# Design review: a minibinder for an EthD domain-containing protein

The target is an EthD domain-containing protein.

Target sequence: MSTEPYIRVSVCFKKNPDLTNDQFNDYWANNHGPLCTKWMKKYGLLRYVQMHVDRREVQNLSDTIGWRVADFDGIADFHVRKMQDFFDAFADEYYQQTLWVDEEKFVDHNTTIMTIGYDYTVIENDEVVKEHVRDFKLPQHMDLKEGTI

Starting binder: HDDDDDDDDERERRRERSLAEFRFRLLLLMADLGSSPEQQMRFLEKVMKGASEEFLIHLAELMRDFIRNNPDIDPDLREVMERGLRMIREKLQ

Co-folded model of the target and the binder:
Amino acid sequence: MSTEPYIRVSVCFKKNPDLTNDQFNDYWANNHGPLCTKWMKKYGLLRYVQMHVDRREVQNLSDTIGWRVADFDGIADFHVRKMQDFFDAFADEYYQQTLWVDEEKFVDHNTTIMTIGYDYTVIENDEVVKEHVRDFKLPQHMDLKEGTI
Amino acid sequence: HDDDDDDDDERERRRERSLAEFRFRLLLLMADLGSSPEQQMRFLEKVMKGASEEFLIHLAELMRDFIRNNPDIDPDLREVMERGLRMIREKLQ
Repeated sequence: MSTEPYIRVSVCFKKNPDLTNDQFNDYWANNHGPLCTKWMKKYGLLRYVQMHVDRREVQNLSDTIGWRVADFDGIADFHVRKMQDFFDAFADEYYQQTLWVDEEKFVDHNTTIMTIGYDYTVIENDEVVKEHVRDFKLPQHMDLKEGTI
Repeated sequence: HDDDDDDDDERERRRERSLAEFRFRLLLLMADLGSSPEQQMRFLEKVMKGASEEFLIHLAELMRDFIRNNPDIDPDLREVMERGLRMIREKLQ
């Protein structure tokens, strides 16, 4: 079945400045992550992915290419069937009593931003994806050819 | 030790205010995405359940400030916020 029937919510943040990057990465993955699993399953979240930003490599990339780079330590990606599931999850008393308190230990909440979007998967597992839930075509869509290398 | 107690109390108050800000922003996002007033009220009721006094006070400030600063507010959203303010007043009595 389609791999795109979900909404992606991405939440980006900087670590608590009291932690080193190693302490942040360890705590988020090994302490906070497990606290989230039953809560996420309760609200039917399809996927939760932690992107642990490699600050050293991001800086090396910026220095080499000269592009602006994002200034975050972590990106939490949520796959939800509908946005109401996201809202219900974050209104839950467990989030208030356990997760929000725990986040203060490793997240600087003042830095948190988010975006909402839809995935358009072009290649999956080394295969070109032929069918999409959303096609994004404008009424005047022109036929496009695959690029040539 | 007394210094530690004061710092912990202030940290807890900041935490509660930040949580209120986050959840208020979620309400605004719900409304922007076309949620119904009933869905908005259910959300407010859920987040107020078991909420601390600091959370409720700050949430009320956020809602009053939003109404004052946004004269073009959707009337249904305004009513949701005004109902929320009444609920907070009752809880704080």

All structures and binding effects described here come from computation, not measurement.

## 1. R23->Y

Binder R23, in helix 1, hydrogen-bonds to target Q96 and the backbone of F90, A91 and D92, and rests against A91. Bearing R23->Y, the binder is predicted to bind more strongly. The tyrosine keeps only the F90 hydrogen bond but packs against target F90 and Q96. Elsewhere, the backbone bond to target Q96 shifts from binder G50 to V47, and binder K46 loses its bond to target D88. Ring packing probably outweighs the lost polar contacts. Y23 is carried forward.

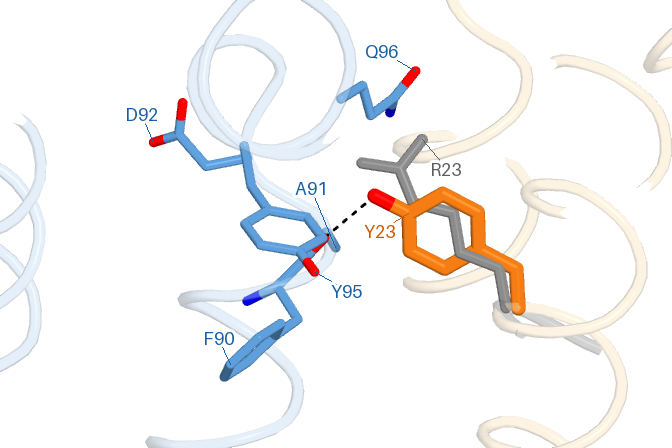
R23->Y beside target F90, A91, D92, Y95 and Q96, with the old side chain gray, the new one orange and target residues blue. Here and below, any dashes link polar atoms that lie close in one sampled model; a bond that most other predictions lack is treated as absent in the text.

## 2. H1->S

H1, at the binder's N-terminus, makes no lasting contact with the target. The predicted outcome of H1->S is no real change in binding. Serine also stays clear of the target, which likely explains the result. H1 is retained.

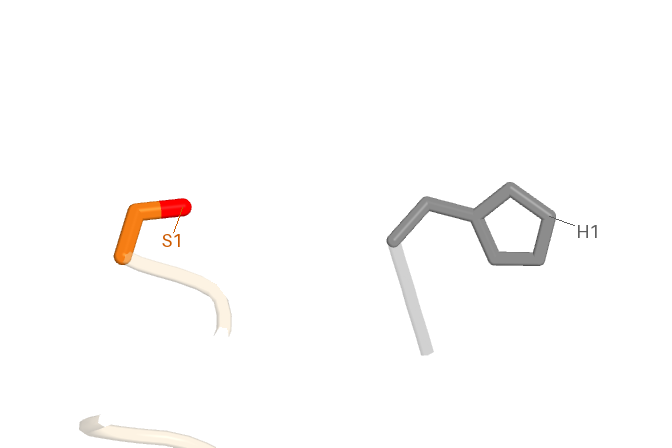
H1->S, with the old binder overlaid on the new pose and no target residue near enough to draw.

## 3. R11->Y/F22->R/L29->H

In binder helix 1, R11 grazes target E104, F22 sits against target F90, Y95 and W100, and L29 meets target F87 and I116. Modelling places R11->Y/F22->R/L29->H far below the best design so far. The complex cannot be predicted reliably, so the new contacts are unknown. Putting polar groups against two hydrophobic patches is a plausible cause, though no single substitution can be blamed.

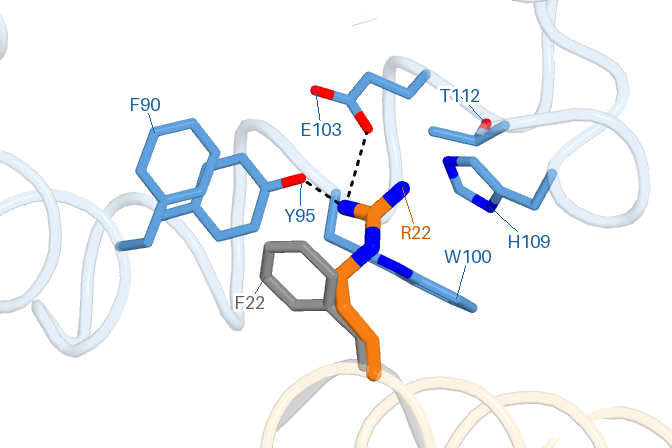
F22->R among target F90, Y95, W100, E103, H109 and T112.

## 4. K46->W

Binder K46, in helix 2, hydrogen-bonds to target Y43 and touches A91. Predicted binding after K46->W is weaker. Tryptophan spreads across target Y43, D88, A91 and D92 without the hydrogen bond, and binder R15 loses its backbone bond to target W100. A bulky ring may suit this partly acidic surface poorly, even though it touches more of it.

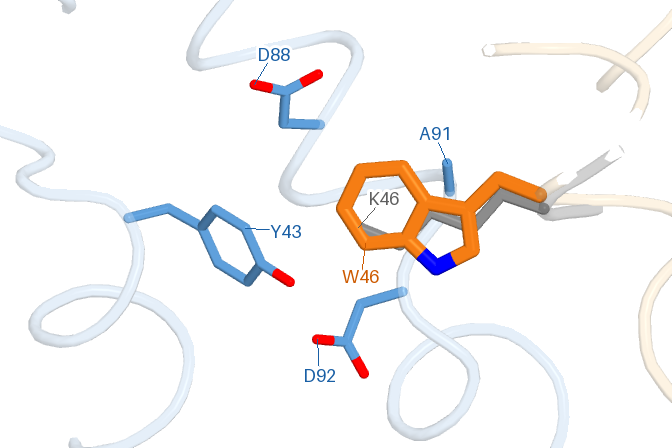
K46->W beside target Y43, D88, A91 and D92.

## 5. L33->P

Binder L33, late in helix 1, lies against target M83 and F87. With L33->P, the binder is expected to bind far less strongly. Proline holds neither contact. It also lacks the backbone NH needed for helical hydrogen bonding, so local distortion may add to the cost of the lost packing.

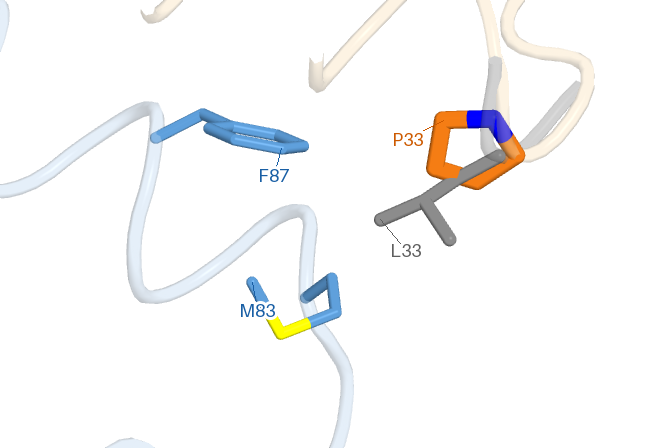
L33->P near target M83 and F87.

## 6. Y23->L/K46->M/K49->E

Binder Y23 engages target F90 and Q96, while in helix 2, K46 contacts target Y43 and A91 and K49 brushes target Q96. The computed outcome of Y23->L/K46->M/K49->E is a loss of binding. L23 keeps only Q96, M46 keeps only A91, and E49 just reaches target E93. Binder L26 gains contact with target F90. The missing hydrogen bonds to F90 and Y43 may contribute, but the three effects cannot be separated.

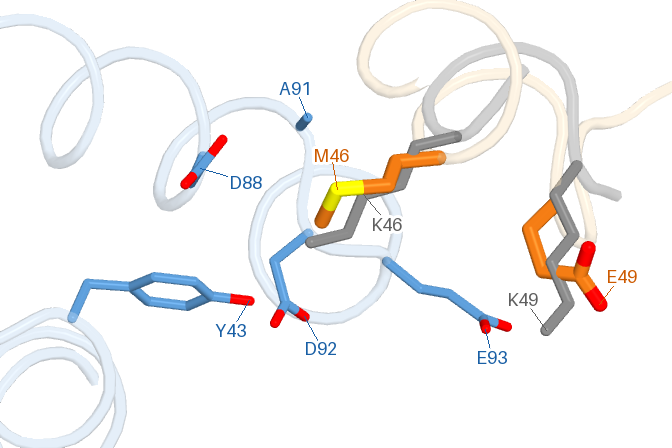
K46->M/K49->E with target Y43, D88, A91, D92 and E93.

## 7. R15->M

Binder R15, in helix 1, lies along target W100, V101 and E104, with a backbone hydrogen bond to W100 and a salt bridge to E104. The prediction puts R15->M level with the best design so far. Methionine gives up both polar interactions but covers the same three residues, suggesting that packing by a long side chain matters more here than charge. R15 stays.

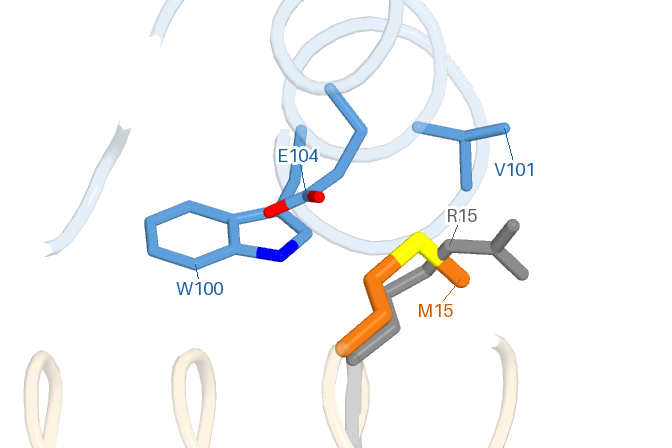
R15->M alongside target W100, V101 and E104.

## 8. F22->I/Y23->I/K46->N

Together, binder F22 and Y23 cover target F90, Y95, Q96 and W100, and binder K46 meets target Y43 and A91. Modelled binding after F22->I/Y23->I/K46->N is much weaker. I22 retains only W100, I23 only packs against F90, and N46 skims A91 and Q96. Binder L26 picks up target F90, while binder L29 leaves target I116. Short, branched side chains probably cannot match the reach of the two rings, although N46 may share the blame.

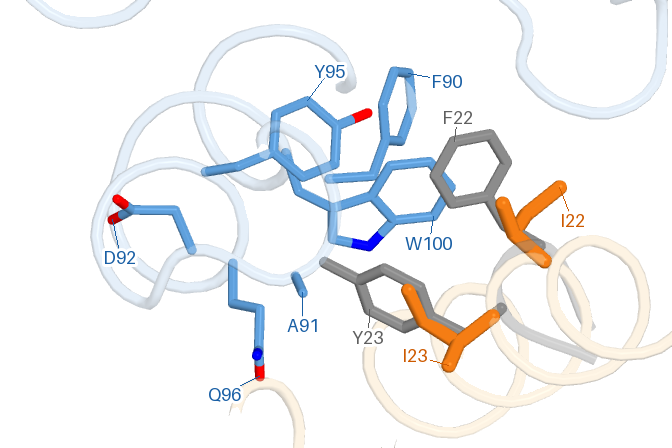
F22->I/Y23->I with target F90, A91, D92, Y95, Q96 and W100.

## 9. V47->G

Binder V47, in helix 2, touches target A91 and bonds through its backbone to target Q96. Bearing V47->G, the binder is predicted to bind much less strongly. Glycine keeps the backbone bond but loses the packing. New contacts from binder Y23 to the target A91 backbone and from binder K46 to target D92 do not compensate. Removing the side chain likely leaves a gap and loosens the helix.

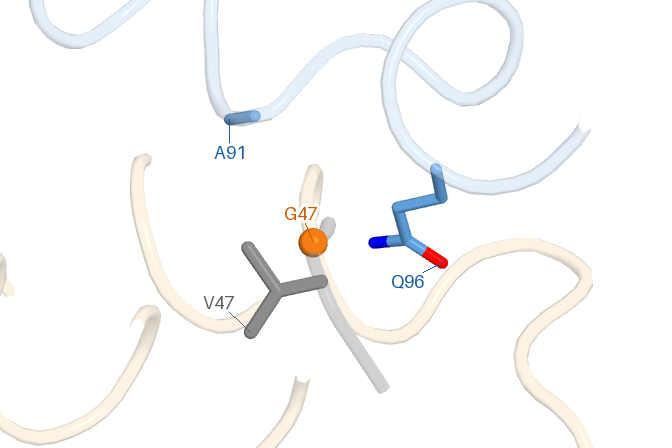
V47->G next to target A91 and Q96.

## 10. F22->H

Binder F22 faces the aromatic cluster of target F90, Y95 and W100. The expected outcome of F22->H is a large loss of binding. Histidine contacts only W100. Binder L26 also loses target F87, and binder R15 and V47 lose their backbone bonds to the target. The cluster appears to need a large hydrophobic ring, for which a smaller, polar one is a poor replacement.

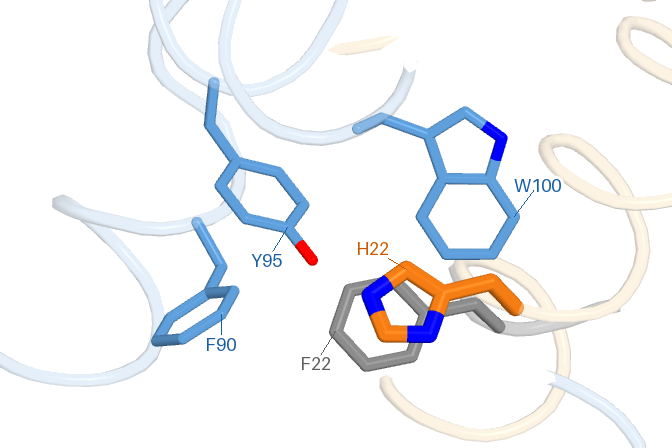
F22->H beside target F90, Y95 and W100.

## 11. R11->M/Y23->A/Q39->I

Binder R11 lightly contacts target E104, Y23 engages target F90 and Q96, and Q39, in helix 2, hydrogen-bonds to target Q84. Computation places R11->M/Y23->A/Q39->I far below the best design so far. M11 and A23 make no stable contact, and I39 only brushes Q84. Binder V47 loses its bond to target Q96, while binder K46 regains one to the target D88 backbone. Removing the tyrosine ring is the likeliest cause, but this step does not isolate it.

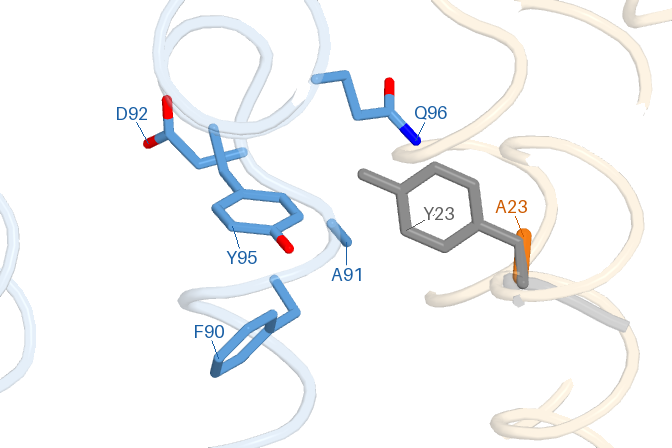
Y23->A with target F90, A91, D92, Y95 and Q96.

## 12. L29->Y

Binder L29, in helix 1, rests on target F87 and I116. Predicted binding after L29->Y is much weaker. Tyrosine touches the same pair, and binder R15 loses its backbone bond to target W100. These contacts do not explain so large a drop, though the site may tolerate extra bulk or a hydroxyl poorly.

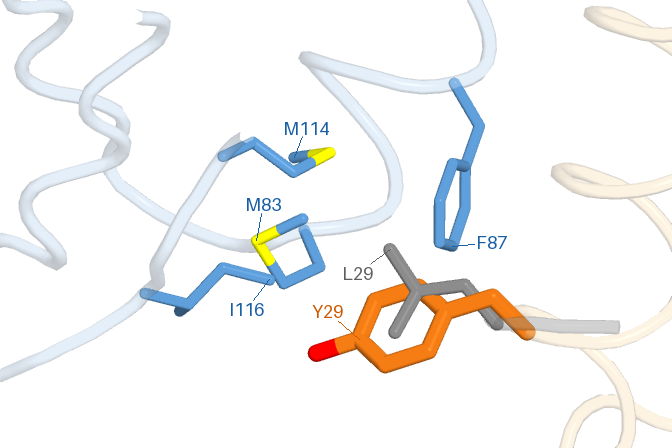
L29->Y among target M83, F87, M114 and I116.

## 13. F43->I

Binder F43, in helix 2, sits against target A91. With F43->I, the binder is expected to bind less strongly. Isoleucine reaches both target F87 and A91. Binder L29, Q39 and K46 add contacts with target M114, Q84 and D88 respectively, while binder R15 loses its backbone bond to target W100. The contacts offer no clear explanation, and they show that touching more residues need not mean fitting better.

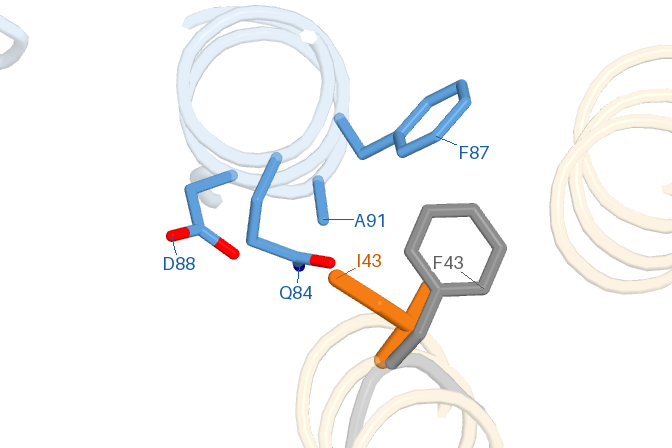
F43->I near target Q84, F87, D88 and A91.

## 14. K46->R/V47->I/G50->N

Binder K46 contacts target Y43 and A91, V47 contacts target A91 and Q96, and G50, in the loop after helix 2, grazes target Q97. The predicted outcome of K46->R/V47->I/G50->N is a gain in binding. R46 keeps the lysine's contacts and adds a salt bridge to target D88 and a hydrogen bond to its backbone. I47 preserves the valine's contacts, and N50 packs against and hydrogen-bonds to target E93. Better pairing with these acidic residues may explain the gain, although no substitution earns the credit alone. All three are carried forward.

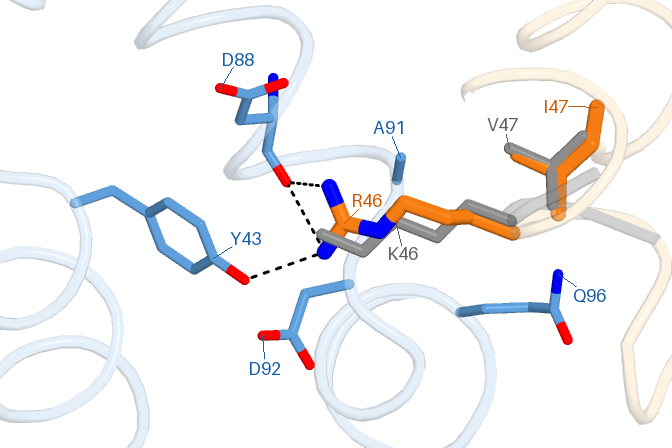
K46->R/V47->I with target Y43, D88, A91, D92 and Q96.

## 15. D4->K/S18->G/H58->F

Binder D4 in helix 1 and H58 in helix 3 have no stable target contact, while S18 in helix 1 skims target W100 and N110. Modelling puts D4->K/S18->G/H58->F level with the best design so far. K4 and F58 remain off the interface, and G18 still grazes W100. These positions seem peripheral, and the substitutions are not kept.

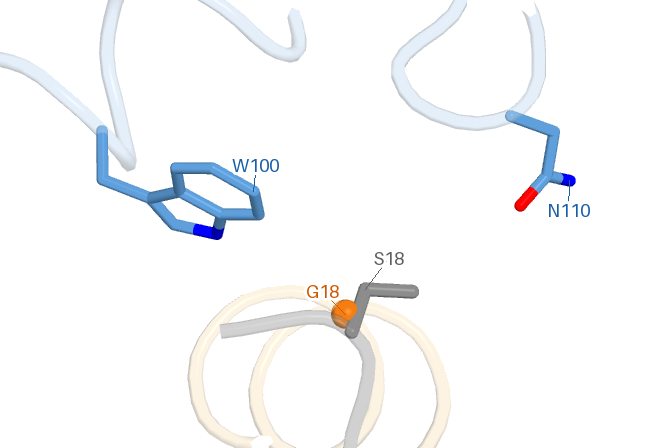
S18->G near target W100 and N110.

## 16. L33->A

Binder L33 covers target M83 and F87. Computed binding after L33->A is weaker. Alanine reaches neither residue. Because alanine suits a helix, the loss suggests that the leucine's packing itself matters, and the larger penalty with proline may reflect added backbone strain.

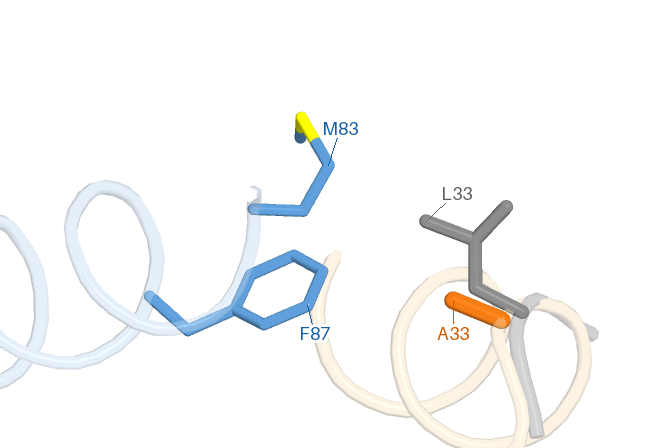
L33->A beside target M83 and F87.

## 17. S18->G/Q40->M/R46->S

Binder S18 brushes target W100 and N110, Q40 in helix 2 has no lasting target contact, and R46 engages target Y43, D88 and A91. Bearing S18->G/Q40->M/R46->S, the binder is predicted to bind with about unchanged strength. G18 grazes W100, M40 stays off the target, and S46 trades the arginine's contacts for a hydrogen bond to the A91 backbone. Binder R11 gains packing against target E104. The salt bridge to D88 thus looks replaceable, at least in this combination. None of the three is kept.

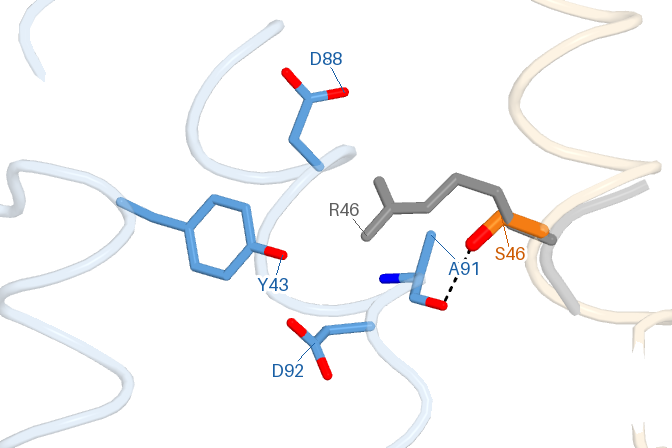
R46->S with target Y43, D88, A91 and D92.

## The final design and what the predictions favor

The best design overall carries R23->Y/K46->R/V47->I/G50->N, from steps 1 and 14. It is predicted to bind more strongly than the starting binder, and its interface is modelled with confidence.

Final binder: HDDDDDDDDERERRRERSLAEFYFRLLLLMADLGSSPEQQMRFLERIMKNASEEFLIHLAELMRDFIRNNPDIDPDLREVMERGLRMIREKLQ

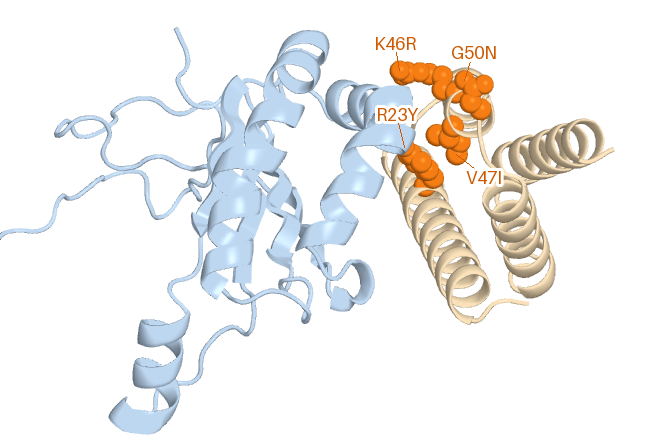
The final complex, with the target pale blue, the binder pale orange and side chains that differ from the start as orange spheres.

The predictions favor a largely hydrophobic face on binder helix 1. They prefer phenylalanine at 22 against target F90, Y95 and W100, and tyrosine at 23 against target F90 and Q96. Leucines at 29 and 33 suit the patch formed by target M83, F87 and I116. Binder L19, L26 and M30 complete this face but remain untested. At 15, either arginine or methionine supplies a long side chain over target W100, V101 and E104.

On helix 2, the predictions favor phenylalanine at 43 and valine or isoleucine at 47, both over target A91. Binder R46 and N50, introduced together with I47, provide polar partners for target Y43, D88 and E93, although arginine does not appear essential.

They disfavor histidine at 22, tyrosine at 29, proline or alanine at 33, isoleucine at 43, tryptophan at 46 and glycine at 47, along with every tested combination that removes Y23. Overall, they favor preserving well-fitted hydrophobic packing over keeping any particular salt bridge.